How does a small helical protein grip a surface that mixes aromatic rings and small aliphatic groups with polar side chains? It has to cover the greasy parts without leaving polar groups cut off from hydrogen-bond partners. That is the problem at this site on a Flavobacterium protein, the pyrroline-5-carboxylate reductase catalytic N-terminal domain-containing protein.

Target sequence: MSNKRTFAVLGVSETNSIFLAKQIAKTNSVLLFDHDAVVLNTVYSQILSEHPNANAEMMICPTNASWEADVIILSNPAATDVNLIEKIRNVATGKIVIFLENKKNTINFESTLEKLQLLVPFSKVIQSFESADNSNDSVLLKGNDKEALKTILTLFTSIGLKANII

Starting minibinder, 74 residues: MTEREKRRGVKFHADMYPFAIQRHQMTMGQIEALAEAGLAGSEKGRALQELARELVEDIAEKARELRDFIERVN

Predicted starting complex, target first:
């Protein structure tokens, strides 16, 4: 019955990852990482100020955050950080890894699902696209694992996003 | 090192071993699928067989790392 999960949010410098971290932390455990300690502390403090009972933790090691998590969420900067991907690849085995796309970097990304799957070959990869109208409450999900897609669709809907699988 | 930190470190290393086994199992599943299609000898089939051998060594390494960590904290 209980579906509480631990989420690692790697990179909290962009609106979409910050929004997910804050909303998920209301009802789940969130492990936050960012290379910028000031950004990390700011988002952590905002979560606890807005939701004092939230289960959020700042992590200095992205490998440990990913190891402890059931679901790993990569901000766009984190998804393009080759060293970060190498550090988490093995501890992401069998886990859902969500790549948050943004429109600025879509062309610079070889952001096909196939290419993202090569980065984390043993993980259940999901791409999350912001809507074309720049609404923060509308997202499109793409992935090869149907059960992982259902899990994330249910989660995103529960936190107020209009999520659709493509 | 605190007792909590020791327990967390043991848990981490204990998890790495099953992850390595899982990666090997997933790779063997891919090899079996190619063999059913008659493609075990293909370039992809040979690359997967090489990866499978590397993953066996990774399993051994993770088992050794767990043993070494337990010895260090006891």
């Amino acid at each position: 019955m209980s579906n509480k999960r631990t989420f690692a949010v790697l990179g909290v410098s962009e609106t979409n990852s910050i929004f997910l971290a804050k909303q998920i932390a209301k009802t789940n455990s969130v492990l936050l990482f960012d290379h910028d300690a000031v950004v990390l502390n700011t988002v952590y403090s905002q979560i606890l100020s807005e939701h004092p009972n939230a289960n959020a933790e700042m992590m200095i090691c992205p490998t440990n955050a990913s190891w402890e998590a059931d679901v790993i969420i990569l901000s766009n900067p984190a998804a393009t950080d080759v060293n970060l991907i190498e550090k988490i690849r093995n501890v992401a085995t069998g886990k859902i890894v969500i790549f948050l796309e943004n429109k600025k970097n879509t062309i610079n990304f070889e952001s096909t699902l196939e290419k993202l799957q090569l980065l984390v070959p043993f993980s259940k990869v999901i791409q999350s696209f912001e809507s074309a109208d720049n609404s923060n409450d509308s997202v499109l999900l793409k992935g090869n694992d149907k059960e992982a897609l259902k899990t994330i669709l249910t989660l995103f809907t529960s936190i107020g996003l209009k999520a659709n699988i493509i | 090192m605190t007792e909590r930190e020791k327990r967390r470190g043991v848990k981490f290393h204990a998890d790495m071993y099953p992850f390595a086994i899982q990666r090997h199992q997933m790779t063997m599943g891919q090899i079996e699928a190619l063999a059913e299609a008659g493609l075990a000898g293909s370039e992809k089939g040979r690359a997967l067989q090489e990866l499978a051998r590397e993953l066996v060594e990774d399993i051994a390494e993770k088992a050794r790392e767990l043993r070494d960590f337990i010895e260090r904290v006891n």

All structures and binding effects here are computed predictions, with no experimental measurement behind them.

The binder's first helix runs from target Trp67, past Asn90, Val91 and Thr93, to Phe122. Every swap is in the binder. Each candidate is compared with the parent sequence, the best design so far, and its swaps are kept only if it ranks higher.

Q: What follows from swapping Tyr17 to Phe in the first helix?

A: The ranking is about the same. Neither ring makes lasting contact with the target, so the lost hydroxyl has no evident job at the interface.

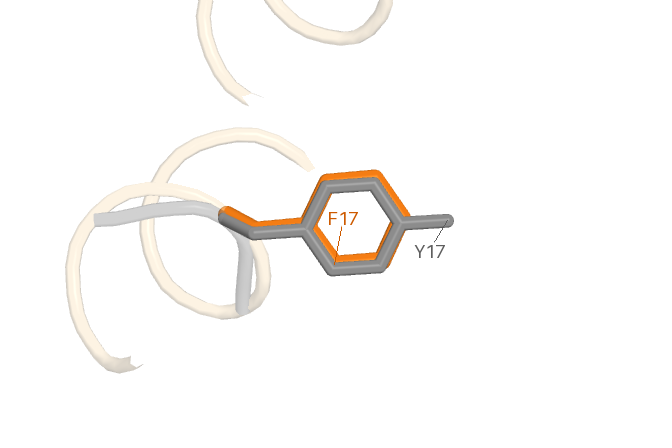
Tyr17 to Phe, old side chain gray and new orange, with no target residue (blue in other close-ups) near enough to draw. Dashes in these pictures mark polar contacts in a single prediction; only those that persist from model to model count as bonds in the text.

Q: What if Tyr17 to Phe comes with Gln25 to Glu, in the same helix?

A: Predicted affinity is essentially unchanged. Neither position engages the target before or after, and the new negative charge finds no partner there.

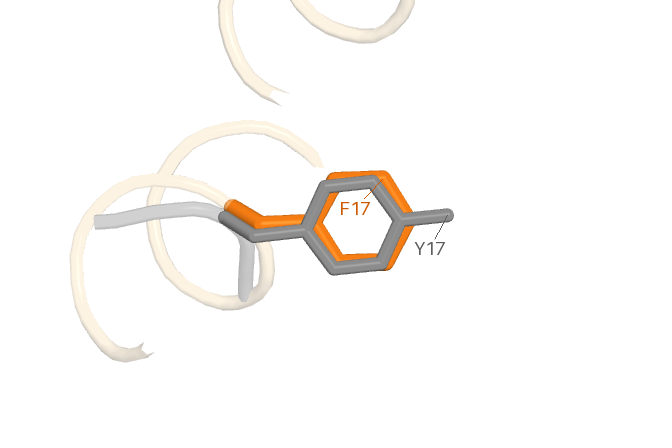
Tyr17 to Phe, with no target residue in range.

Q: How does Glu57 to Pro, in the second helix, fare?

A: It ranks about level with the parent sequence. Position 57 stays off the interface, though binder Arg8 stops resting against target Trp67. Proline often disrupts helices, but no clear penalty appears here.

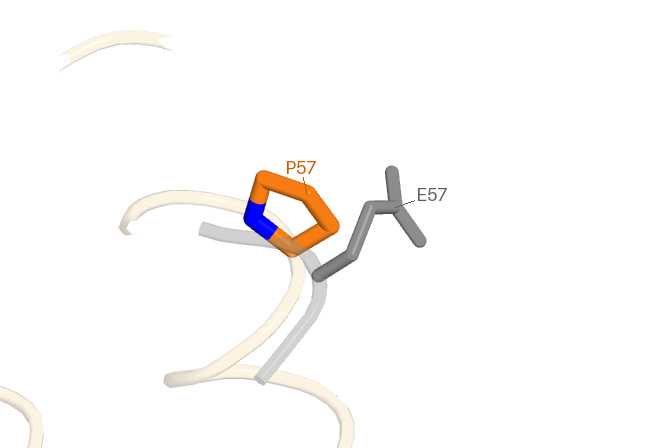
Glu57 to Pro, with no target residue close enough to show.

Q: What do Lys11 to Met and Phe12 to Glu do in the first helix?

A: They are expected to reduce affinity greatly. In the parent sequence, both residues lie against target Trp67, and Phe12 also reaches Val91. The candidate cannot be placed reliably on the target. Putting a carboxylate on that nonpolar patch is a plausible cause, although neither swap is isolated.

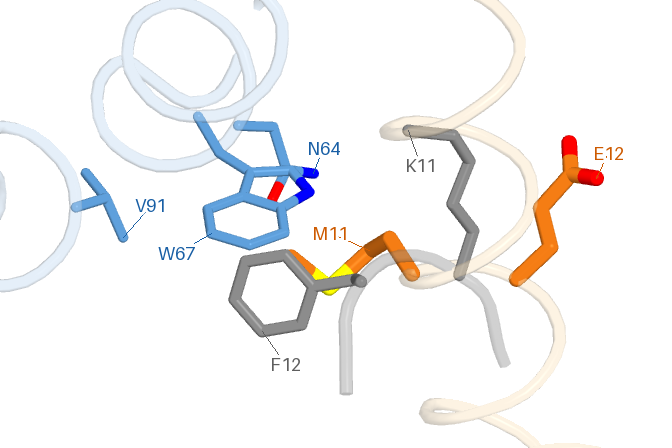
Lys11 to Met and Phe12 to Glu, with target Asn64, Trp67 and Val91.

Q: And Lys11 to Tyr, Met16 to Phe and Arg23 to Leu, along the same helix?

A: This candidate ranks far lower. Lys11 and Met16 ordinarily meet target Trp67 and Val91, respectively. Arg23 hydrogen-bonds to target Thr93 and the Asn90 backbone while leaning on both residues and Phe122. Leucine's side chain cannot make those bonds, but with several swaps and no dependable bound arrangement, the cause stays uncertain.

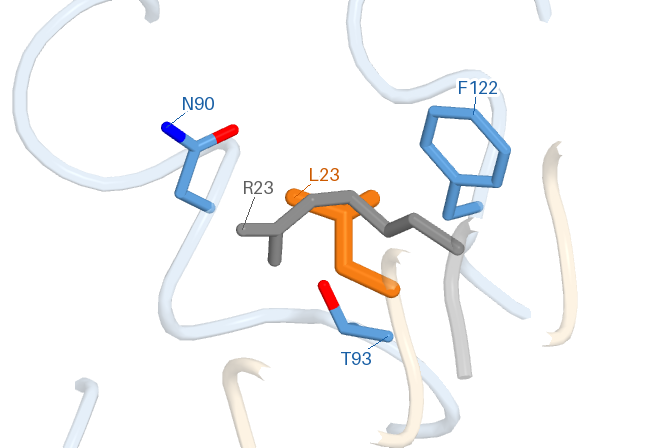
Arg23 to Leu, overlaid on the earlier design's pose, with target Asn90, Thr93 and Phe122.

Q: What happens when Tyr17 to Phe and Gln25 to Glu are joined by Gly45 to Ala in the second helix?

A: The combination ranks higher and becomes the parent sequence. None of these positions holds a contact with the target. Since the first two swaps were neutral together, Ala45 appears to make the difference, perhaps because alanine supports a helix better than flexible glycine.

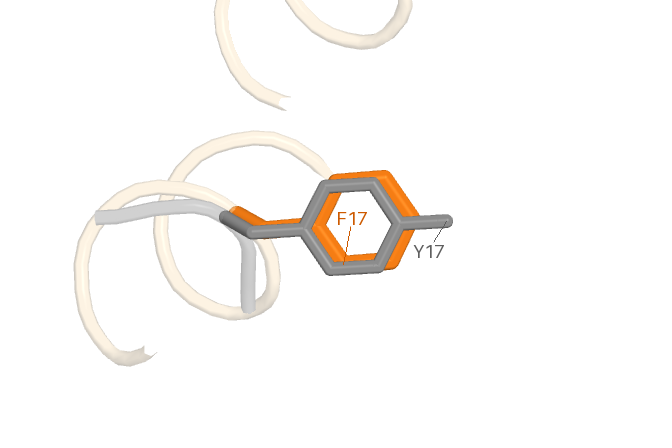
Tyr17 to Phe in this candidate, with no target residue nearby.

Q: How does Lys11 to Phe do by itself?

A: It is expected to reduce affinity. Both side chains sit against target Trp67, so the contacts do not explain the loss. Lysine's flexible chain and water-loving tip may suit the spot better than a rigid ring.

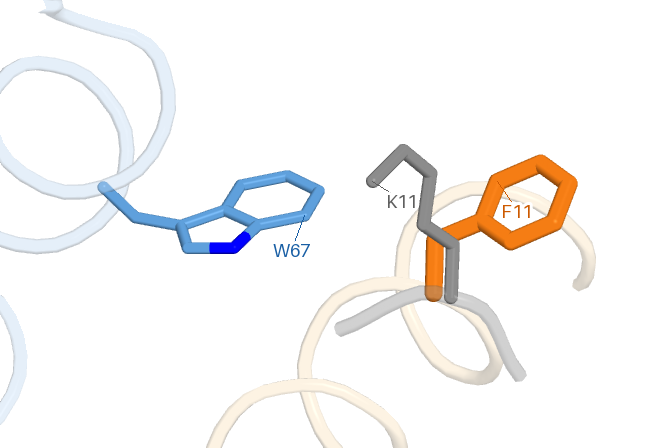
Lys11 to Phe beside target Trp67.

Q: What about Lys11 to Arg with Phe19 to Gly, both in the first helix?

A: The pair ranks lower. Arg11 preserves the contact with target Trp67, but where Phe19 covers target Val91 and Thr93, glycine only grazes Thr93. Losing the ring is the likelier cause, though arginine may contribute.

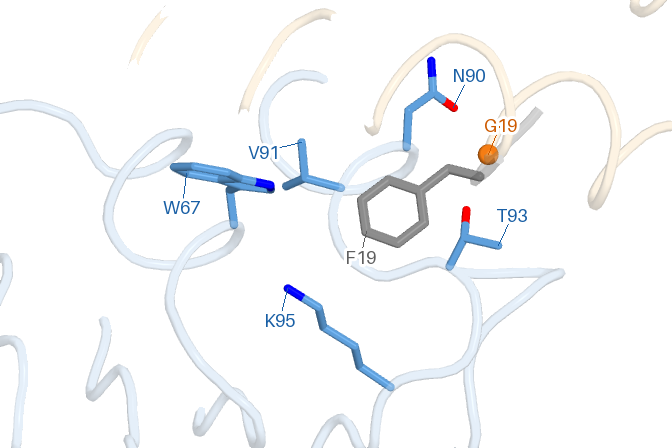
Phe19 to Gly, with target Trp67, Asn90, Val91, Thr93 and Lys95.

Q: Where does Thr27 to Leu, late in the first helix, rank?

A: Lower than the parent sequence. Threonine brushes target Phe122, whereas leucine makes no persistent contact. The extra hydrophobic surface apparently finds nothing on the target to cover.

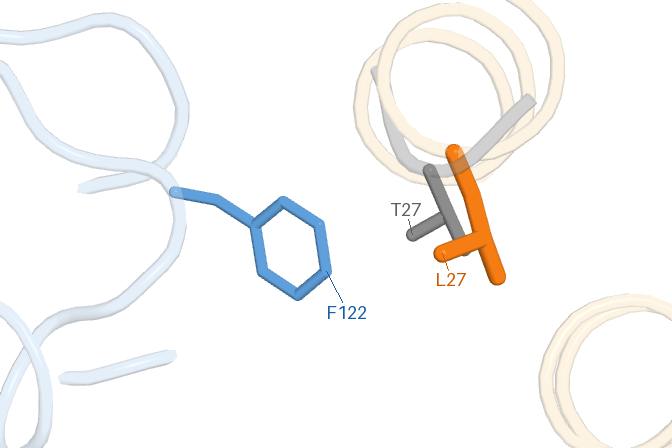
Thr27 to Leu near target Phe122.

Q: What comes of Met16 to His, Phe19 to Ile and Met26 to Tyr in the first helix?

A: Together they are expected to reduce affinity sharply. The original residues form a nonpolar strip across target Val91, Thr93 and Phe122, and the candidate has no trustworthy docked position. Added polarity and altered shapes may spoil the fit, but no single swap can be blamed.

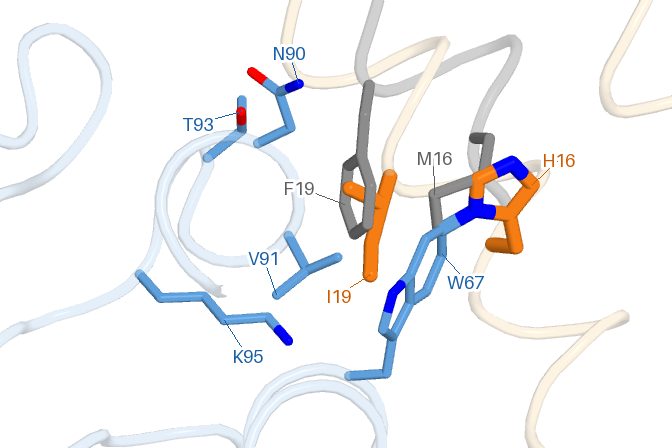
Phe19 to Ile and Met16 to His, with target Trp67, Asn90, Val91, Thr93 and Lys95.

Q: How do Arg8 to Met and Met16 to Leu, in the first helix, compare?

A: They are expected to enhance affinity, and both enter the parent sequence. Met8 still lies against target Trp67 but gives up arginine's salt bridge to Glu68. Leu16 meets target Val91 more lightly than methionine did. The gain therefore comes without any new contact to explain it.

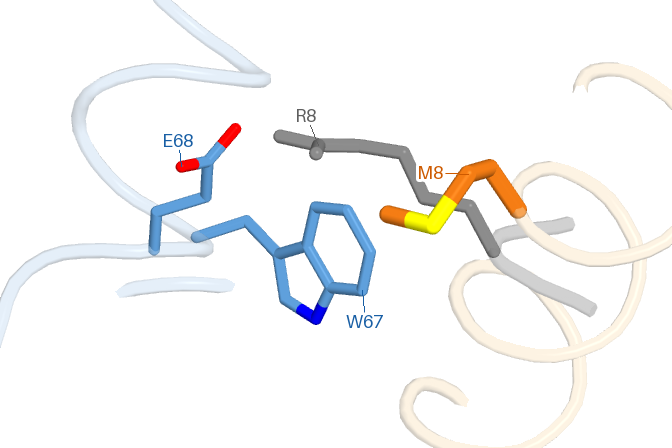
Arg8 to Met, with target Trp67 and Glu68.

Q: What does Met8 to Arg do while Leu16 stays?

A: It ranks far lower. The salt bridge to target Glu68 returns and contact with Trp67 persists, but the binder shifts on the target. This isolates a preference for Met8, at least alongside Leu16. A neutral, pliable chain may suit the indole better, and salt bridges often repay little of the cost of shedding water.

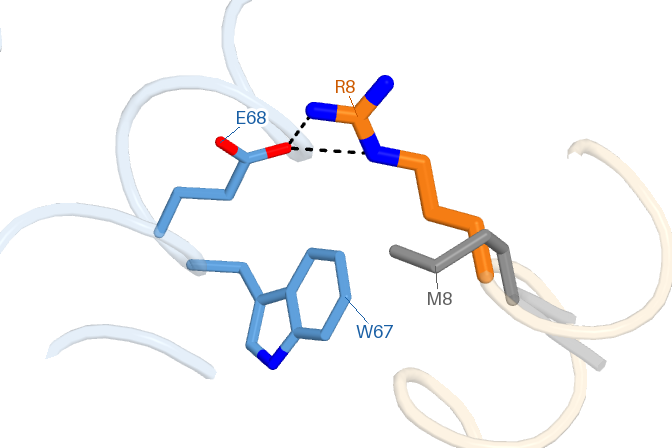
Met8 to Arg, with target Trp67 and Glu68.

Q: What is the effect of Lys62 to Ser in the second helix?

A: The swap is expected to reduce affinity. Lysine just reaches target Asn90, and serine falls short. That lost touch may matter, as may serine's weaker preference for helices.

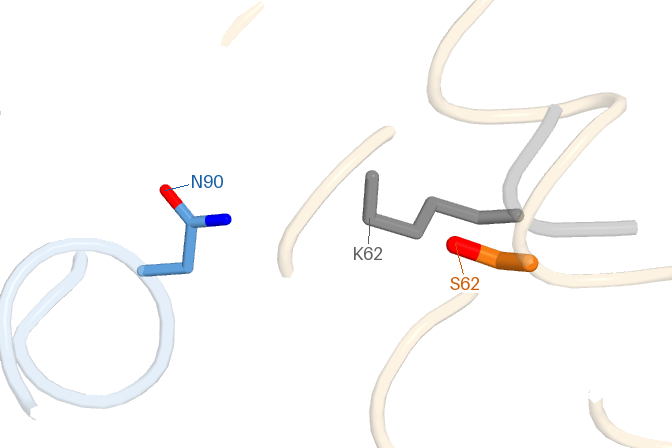
Lys62 to Ser near target Asn90.

Q: And Gln22 to Thr, in the first helix?

A: This candidate ranks lower. Both residues rest on target Thr93, so the contacts leave the result unexplained. Threonine branches close to the backbone and may fit the helix less comfortably.

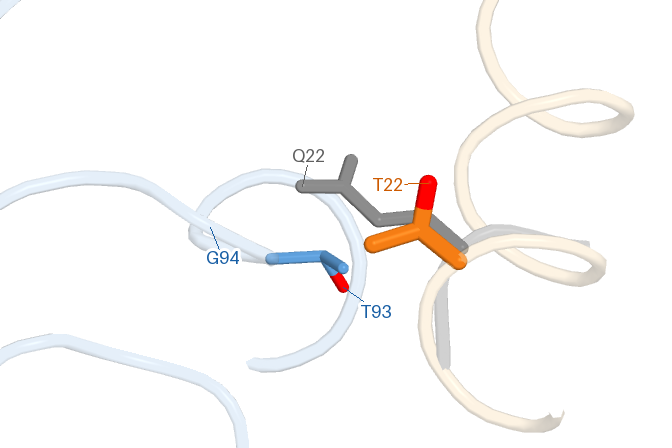
Gln22 to Thr, with target Thr93 and Gly94.

Q: What follows from Pro18 to Ala, in the first helix?

A: It ranks far higher and is carried into the parent sequence. Neither residue engages the target, and binder Phe12 even loses its contact with target Val91. The likely explanation is structural: proline lacks the backbone NH needed for helical hydrogen bonding, so alanine may steady the helix that carries the interface.

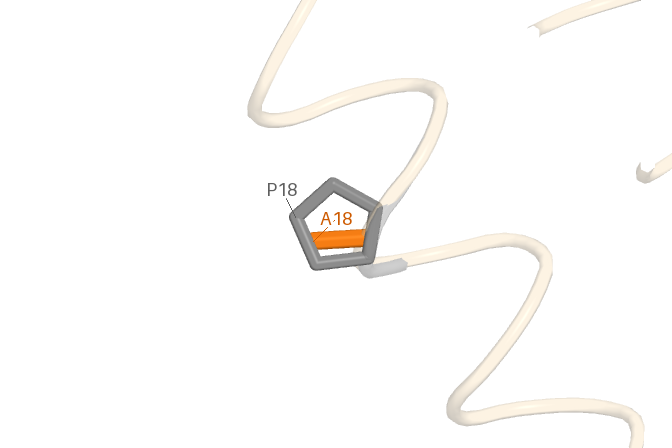
Pro18 to Ala, with no target residue close enough to draw.

Q: How do Phe12 to Tyr and Asp15 to Ser fare in that helix?

A: Predicted affinity holds about steady. Phe12 now contacts target Thr63 and Trp67, of which tyrosine keeps only Trp67. Serine, like aspartate, nestles against Trp67 and hydrogen-bonds to it. Preserving the ring and the hydrogen bond seems sufficient in this pairing.

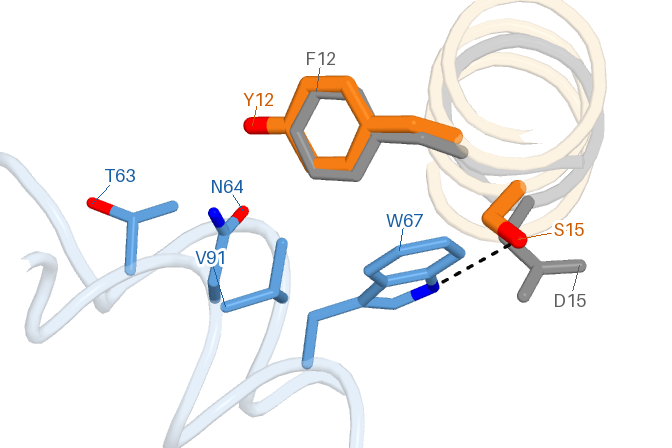
Phe12 to Tyr and Asp15 to Ser, with target Thr63, Asn64, Trp67 and Val91.

Q: What does Leu55 to Tyr do in the second helix?

A: It is expected to reduce affinity greatly. Leucine only skims target Phe122, while tyrosine presses against it. Fuller contact is no benefit here, possibly because the ring or its hydroxyl disturbs neighboring binder residues.

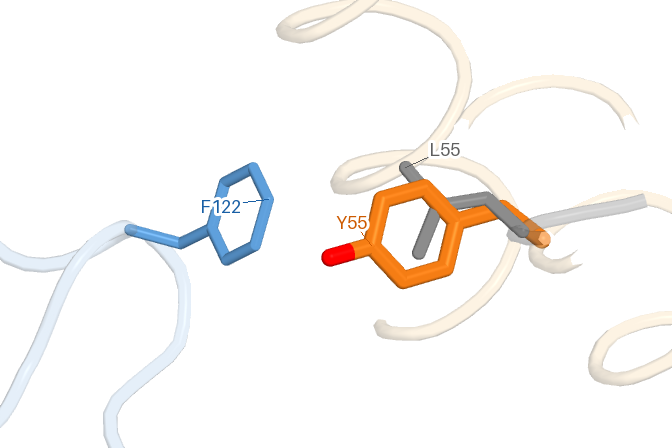
Leu55 to Tyr beside target Phe122.

Q: What about Leu55 to Phe?

A: This also ranks far lower. Phenylalanine makes the same closer contact with target Phe122 without a hydroxyl, which points to aromatic bulk as the shared difficulty.

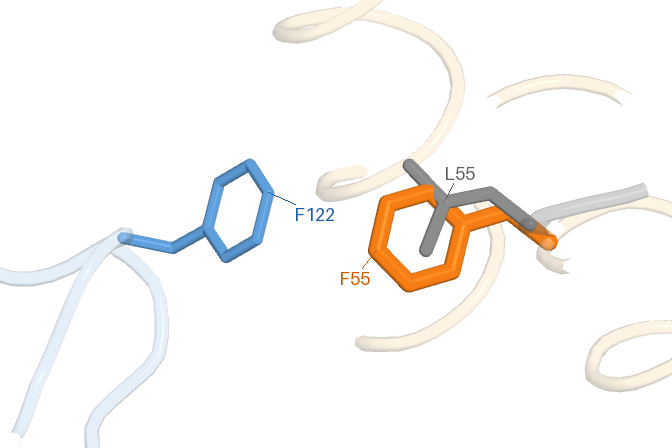
Leu55 to Phe beside target Phe122.

Q: Where does the combination of Phe12 to Tyr, Leu16 to Thr and Met26 to Leu rank?

A: Far lower than the parent sequence. Tyr12 retains target Trp67 but not Thr63, Thr16 loses the faint contact with Val91, and Leu26 takes methionine's place against Phe122. Tyr12 was tolerated alongside Ser15, so suspicion falls on positions 16 and 26, whose effects cannot be separated.

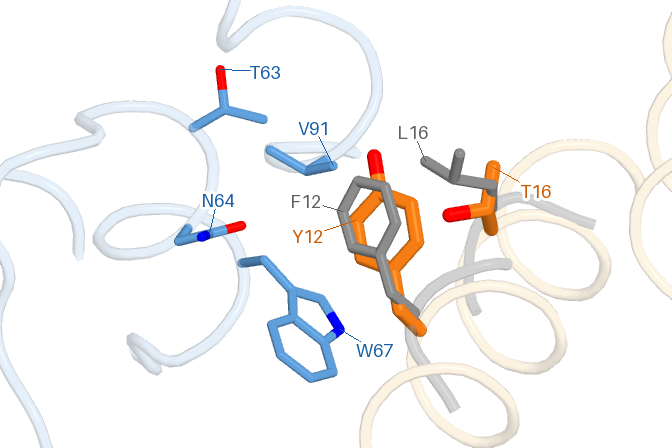
Phe12 to Tyr and Leu16 to Thr, with target Thr63, Asn64, Trp67 and Val91.

The best design overall is the candidate that introduces Ala18, and it ranks far higher than the start. It carries Arg8 to Met, Met16 to Leu, Tyr17 to Phe, Pro18 to Ala, Gln25 to Glu and Gly45 to Ala.

Final sequence: MTEREKRMGVKFHADLFAFAIQRHEMTMGQIEALAEAGLAGSEKARALQELARELVEDIAEKARELRDFIERVN

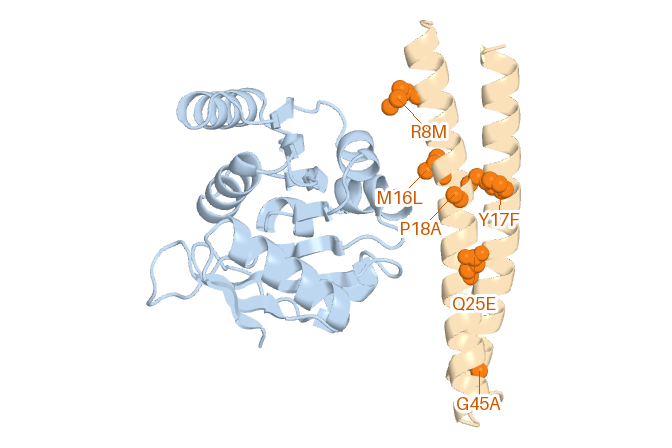
The final complex, target pale blue and binder pale orange, with side chains that differ from the start as orange spheres.

The predictions favor a binder whose first helix carries the interface. Around target Trp67, they favor neutral Met8 (with Leu16 present), flexible Lys11, an aromatic ring at position 12 and a small hydrogen-bonding residue at 15. Farther along, binder Phe19 covers target Val91 and Thr93, Gln22 rests on Thr93, and Met26 meets Phe122. Binder Arg23 supplies hydrogen bonds to target Thr93 and the Asn90 backbone. The preferences at 12, 15, 16, 19, 23 and 26 are less certain, because those positions change only in combination.

Away from the contacts, the predictions favor helix-friendly alanine at binder positions 18 and 45. At the margins, they favor keeping Thr27, Leu55 and Lys62. They disfavor Phe at 11, Thr at 22, Phe or Tyr at 55, combinations that strip the ring from 12 or 19, and a return to Arg8, despite its salt bridge.